Redesigning a minibinder against a carrier domain-containing protein from Myxococcota

Target sequence: MTDAGAASVDIPPHVIDTVKRCIVESLAVEAEAVELGSRLTDDLGADSLDFVDIVFMVDHELQIRARESEFNFITRLDFSSPEVMKEGFLTEPVVTRLETWLPALAAVEDKTRVTPRQLFSLITVEAICIVAARRLAAPAGGAGSTAAPG

Starting binder, 93 residues: MESEDERFEKIEKEILKEIREATGEITEEEEEEIREMLEELRDIVEKIKGNPDPEETEQKIFNFFFDLLDKYPPPIALVIMKVMKKYLRRLLQ

The two are predicted to dock like this:
Amino acid sequence: MTDAGAASVDIPPHVIDTVKRCIVESLAVEAEAVELGSRLTDDLGADSLDFVDIVFMVDHELQIRARESEFNFITRLDFSSPEVMKEGFLTEPVVTRLETWLPALAAVEDKTRVTPRQLFSLITVEAICIVAARRLAAPAGGAGSTAAPG
Amino acid sequence: MESEDERFEKIEKEILKEIREATGEITEEEEEEIREMLEELRDIVEKIKGNPDPEETEQKIFNFFFDLLDKYPPPIALVIMKVMKKYLRRLLQ
Repeated sequence: MTDAGAASVDIPPHVIDTVKRCIVESLAVEAEAVELGSRLTDDLGADSLDFVDIVFMVDHELQIRARESEFNFITRLDFSSPEVMKEGFLTEPVVTRLETWLPALAAVEDKTRVTPRQLFSLITVEAICIVAARRLAAPAGGAGSTAAPG
Repeated sequence: MESEDERFEKIEKEILKEIREATGEITEEEEEEIREMLEELRDIVEKIKGNPDPEETEQKIFNFFFDLLDKYPPPIALVIMKVMKKYLRRLLQ
């Protein structure tokens, strides 16, 4: 099962290069400051508008259909819904799905106490690359709707 | 002495001009849809100014912009995002 690997996504160099360029342009930071482990908020100073801008730029450059990606999932979370948030913390199903593409979530000590604010701080350059690489690896004709096309 | 309505109308025209320059042509139907979305964005800005709740405001911004990806091809959505990022940046700081 060495190649089953949703958690071991190979990130093509051109995806890394594109994501880094989009981040440099959106945030006006030095290219040398942008590393795979860099957190968009804590390390690079991004806010929520910057995150959306970066996603839109990456979608435009790579044609990843961001609306069918984990970017759409994380931005559409309805924190008033008990299926998404309970007592101020994200529910287990939400955290489990986020773990598939947020490497920094592995370092969180108590995954039952993840807040929306903490979640946004966990988005790294690598996370953006993982989502983009997965979209490029999916067949264009079937990506986002995997039902039997007929 | 320019009213807020007049200022927003100028911004709307600028946004539509930039979209046409970036994409070449948009249909009358697409133009009307963009105008409706810009009015929705104006409502968000007014709520931010009136009594902002940062978490609710962030969620509304995310929903608004990701709705653009459902409705428009990425070149159009990106132009709107870039223009409105500059506008909202000054209000959210």

All structures and binding outcomes here were computed, and none was measured.

The first round put phenylalanine in place of the binder's Gln59, and the target was predicted to find it a much looser partner. The glutamine, on helix 3, had hydrogen-bonded to the backbone of target Leu77. The ring lay against target Phe79 instead, and this nonpolar contact apparently could not repay the lost bond.

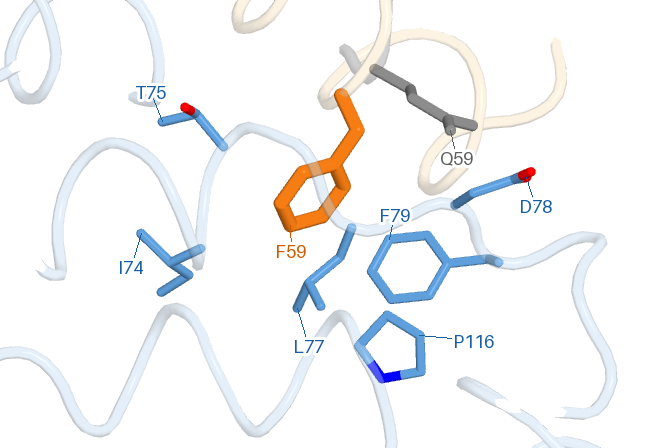
Phenylalanine in place of Gln59 near target Leu77 and Phe79, with the old side chain gray, the new one orange and target residues blue. Each close-up shows one of several predicted models, with close polar atoms joined by dashes; only those that persist from model to model count as bonds in the text.

The second round tried the starting design with phenylalanine in place of both Gln59 and Tyr72, and modelled binding dropped. Position 59 again traded its hydrogen bond for contact with target Phe79. Position 72, in a loop, had no lasting contact either way, so the contacts did not explain the milder loss.

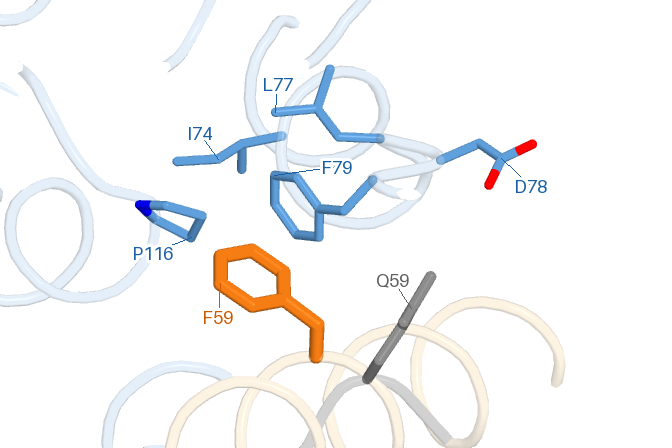
Phenylalanine in place of Gln59, beside target Leu77 and Phe79.

With phenylalanine in place of Gln59 and aspartate in place of Asn63, predicted affinity went far down. The asparagine had only grazed target Thr75 and Arg76, whereas the aspartate formed a salt bridge with Arg76. That did not rescue a design still missing the glutamine's hydrogen bond, and the starting sequence stayed ahead.

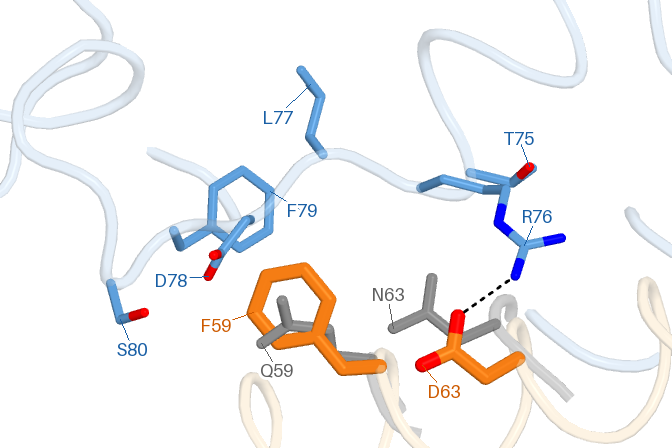
Phenylalanine in place of Gln59 and aspartate in place of Asn63, near target Arg76, Leu77 and Phe79.

The variant with methionine in place of Phe62 and leucine in place of Ala77 was predicted to associate far more readily than the starting design. Methionine, on helix 3, touched the same target residues as the ring had: Ser48, Phe51, Val52, Thr75 and Phe120. Leucine, on helix 4, kept the alanine's contact with target Phe56, while binder Leu69 newly reached target Ala66. A flexible chain may have fitted the first site better, and a larger one may have covered Phe56 more fully, but neither change was tested alone. Both were carried forward as the best design so far.

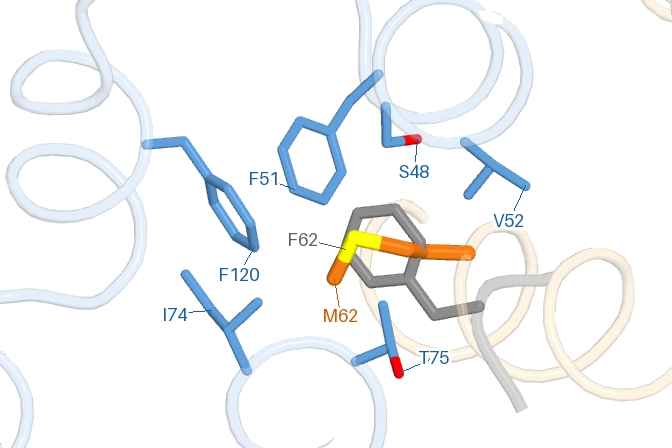
Methionine in place of Phe62, among target Ser48, Phe51, Val52, Thr75 and Phe120.

Methionine in place of Leu69, together with leucine in place of Met81, greatly destabilized the modelled complex. Met69 kept the contacts with target Phe56, Ala66 and Arg67 and added Asp59. On helix 4, Met81 had spanned target Leu49, Val52, Asp53 and Phe56, and the shorter, branched leucine missed Leu49. Either change could have been responsible.

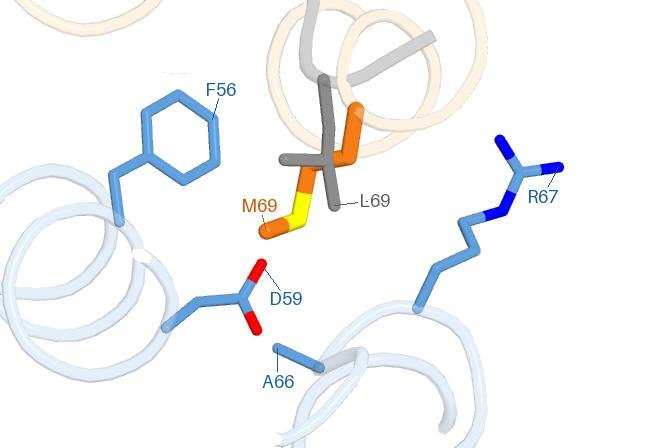
Methionine in place of Leu69, with target Phe56, Asp59, Ala66 and Arg67.

Phenylalanine in place of Glu55 with asparagine in place of Lys85 came out as strongly affinity-reducing in the prediction. The ring extended position 55's contact from target Pro116 to Phe79 and Phe120. Lys85, however, had hydrogen-bonded to target Ser26 and its backbone and formed salt bridges with Asp50 and Asp53. The short, neutral asparagine kept only a contact with target Leu49, and leaving that acidic patch unpaired was the likelier cost.

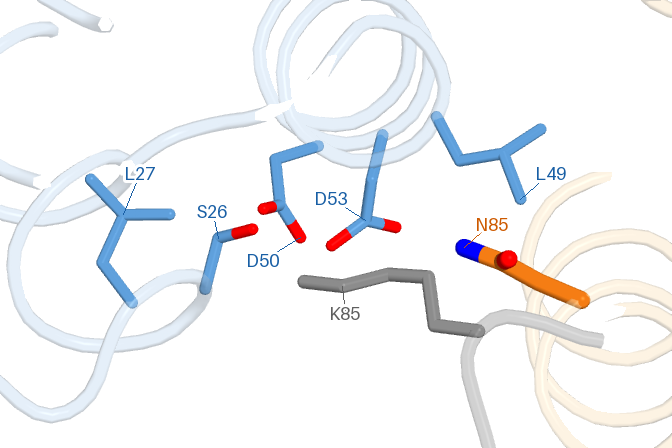
Asparagine in place of Lys85, facing target Ser26, Leu49, Asp50 and Asp53.

Given leucine in place of Phe66 and glutamate in place of Pro74, the binder became a much looser predicted partner. The Phe66 ring had nestled among target Phe56, Ala66, Arg67, Phe71, Asn72 and Thr75, of which leucine reached only Thr75. Glu74 added a hydrogen bond to target His60, which the proline had simply touched. I would suspect the underfilled site at 66, although removing the proline could also have disturbed helix 4.

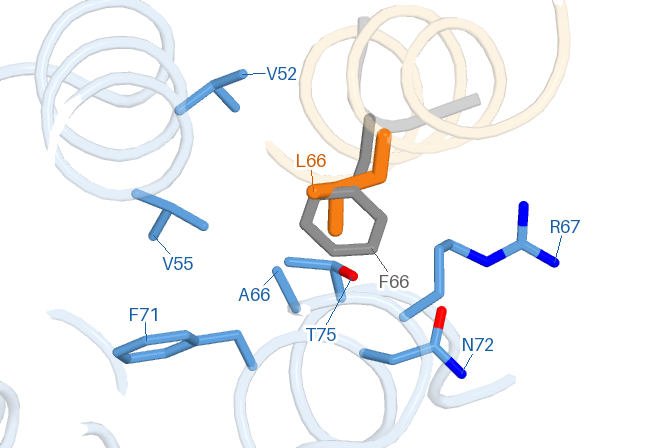
Leucine in place of Phe66, near target Ala66, Arg67, Phe71, Asn72 and Thr75.

The next round tried asparagine in place of Asp70 and arginine in place of Lys82, and modelled binding fell steeply. In the best design so far, Asp70 formed a salt bridge with target Arg67, while Lys82 had no persistent partner. The variant could not be placed reliably on the target, so its contacts were unknown, but a neutral amide would have given up that charge pairing.

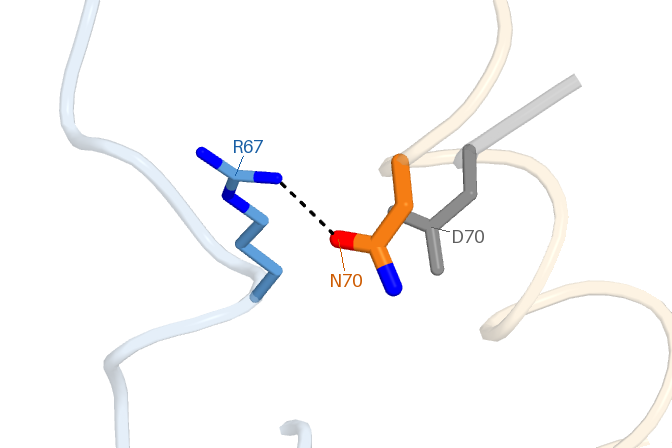
Asparagine in place of Asp70, with target Arg67.

Under tryptophan in place of Leu77 and tyrosine in place of Arg89, computed affinity went down sharply. The leucine had rested on target Phe56, and the arginine had paired with target Asp47. Again no trustworthy binding arrangement emerged. Crowding by the tryptophan and loss of the salt bridge were both plausible causes.

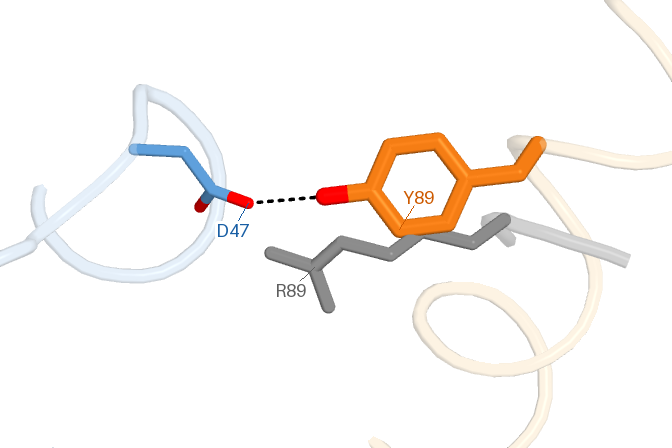
Tyrosine in place of Arg89, with target Asp47.

The variant carrying asparagine in place of Leu69 and proline in place of Lys85 was expected to associate far less readily than the best design so far. The polar Asn69 kept target Phe56 but lost Ala66 and Arg67. Pro85 touched only target Leu49, giving up the lysine's bonds to Ser26, Asp50 and Asp53 as asparagine had. A proline within helix 4 probably strained the backbone too.

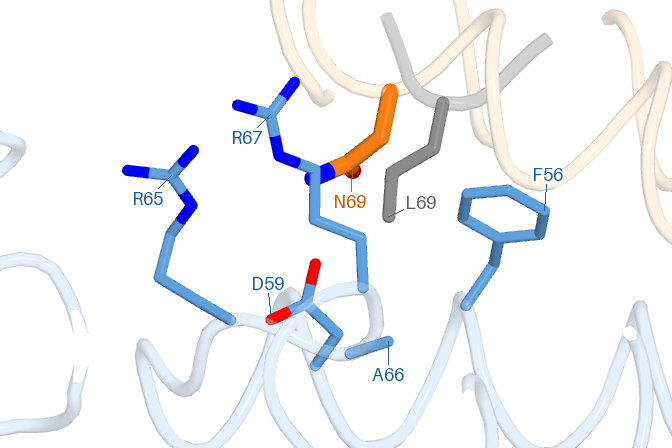
Asparagine in place of Leu69, near target Phe56, Ala66 and Arg67.

Lysine in place of Asn63, combined with phenylalanine in place of Leu77, markedly destabilized the predicted complex. Asn63 had by now been hydrogen-bonding to target Arg76, and lysine set a positive charge beside that arginine, presumably repelling it. Phe77 still met target Phe56, but binder Met81 lost its contact there, perhaps displaced by the ring.

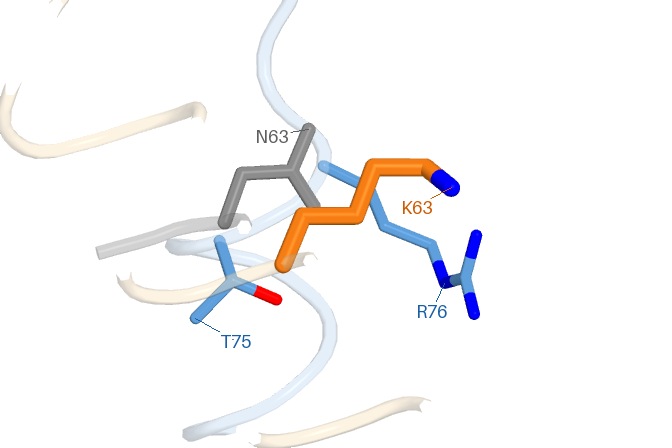
Lysine in place of Asn63, beside target Thr75 and Arg76.

Methionine in place of Glu58 with isoleucine in place of Gln59 was computed to be strongly affinity-reducing. Met58 kept target Ser48, Ile59 kept target Leu77 and Phe79, and both gained Phe120. Isoleucine, though, could not make the glutamine's hydrogen bonds to the backbone of target Thr75 and Leu77. As with phenylalanine, nonpolar contact seemed a poor substitute.

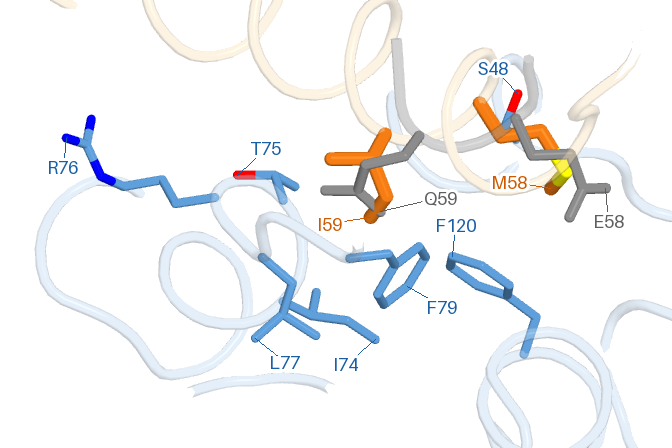
Isoleucine in place of Gln59 and methionine in place of Glu58, near target Ser48, Thr75, Leu77, Phe79 and Phe120.

With phenylalanine in place of Met81 as the only change, the target was predicted to find the binder a looser partner. The ring kept target Val52, Asp53 and Phe56 but lost Leu49, and several helix 3 contacts shifted. A rigid ring may have followed this surface less well than methionine.

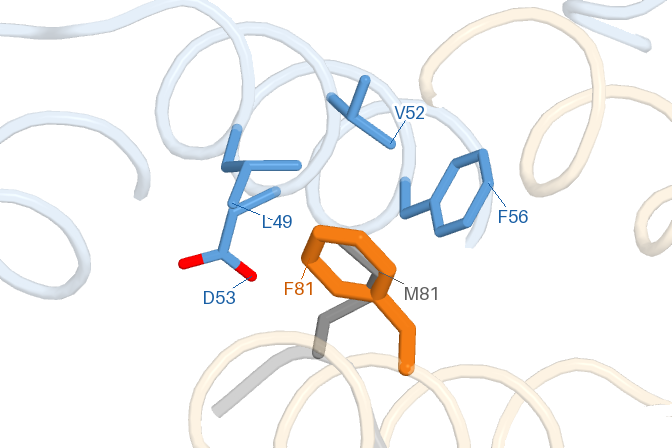
Phenylalanine in place of Met81, among target Leu49, Val52, Asp53 and Phe56.

Isoleucine in place of Asp70 was tried alone, and modelled binding dropped heavily. As in the round with asparagine there, the binder had no dependable placement. This change stood by itself, which strengthened the inference that the carboxylate pairing with target Arg67 mattered.

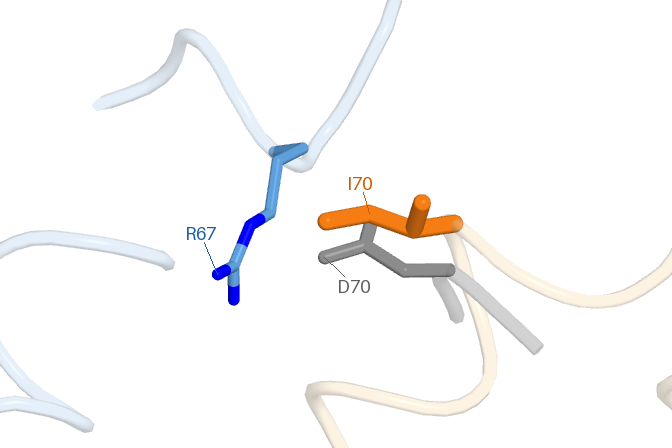
Isoleucine in place of Asp70, with target Arg67.

Under aspartate in place of Glu55, predicted affinity went up. Both side chains, on helix 3, touched target Pro116, so the contacts did not explain the gain from a shorter acid. The change joined Met62 and Leu77 in the best design so far.

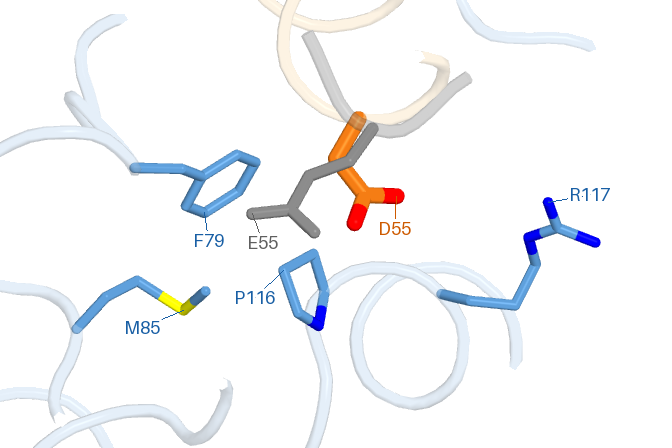
Aspartate in place of Glu55, near target Pro116 and Arg117.

On this new background, the variant with phenylalanine in place of Met81 was predicted to associate far less readily. This time the ring kept all the methionine's partners, including target Leu49, so losing Leu49 could not be the general explanation. Binder Phe66 shifted from target Arg67 toward Val52 and Val55, and binder Lys85 lost its bond to the backbone of target Ser26. The ring's bulk may have unsettled its neighbours.

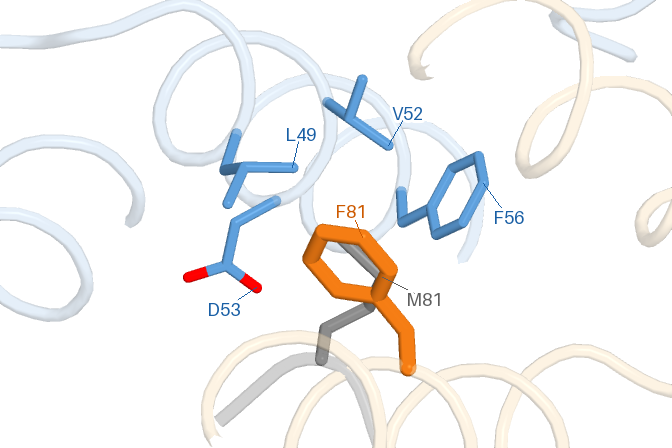
Phenylalanine in place of Met81 in the Asp55 design, with target Leu49, Val52, Asp53 and Phe56.

The best design overall carried aspartate in place of Glu55, methionine in place of Phe62 and leucine in place of Ala77. It had a confidently modelled interface and was predicted to bind far better than the start.

Final sequence: MESEDERFEKIEKEILKEIREATGEITEEEEEEIREMLEELRDIVEKIKGNPDPDETEQKIMNFFFDLLDKYPPPILLVIMKVMKKYLRRLLQ

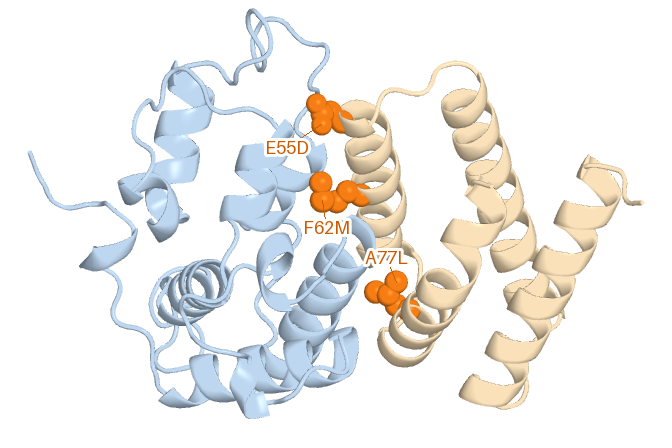
The whole final complex, with the target pale blue, the binder pale orange and the side chains that differ from the start as orange spheres.

For this target, the predictions favored a well-fitted nonpolar face on binder helices 3 and 4, covering target Leu49, Val52, Phe56 and Thr75. On the binder, that meant methionine at 62 and 81, phenylalanine at 66, and leucine at 69 and 77. Around it they favored glutamine at 59 for the target backbone near Leu77, aspartate at 70 for target Arg67, lysine at 85 for target Ser26, Asp50 and Asp53, and aspartate over glutamate at 55.

They disfavored a nonpolar residue at binder position 59, isoleucine at 70 and phenylalanine at 81. On the weaker evidence of paired changes, they also disfavored a smaller side chain at 66, aromatics at 77, a positive charge at 63 and removal of Lys85. Added contact area repeatedly went unrewarded when a hydrogen bond or salt bridge was lost with it.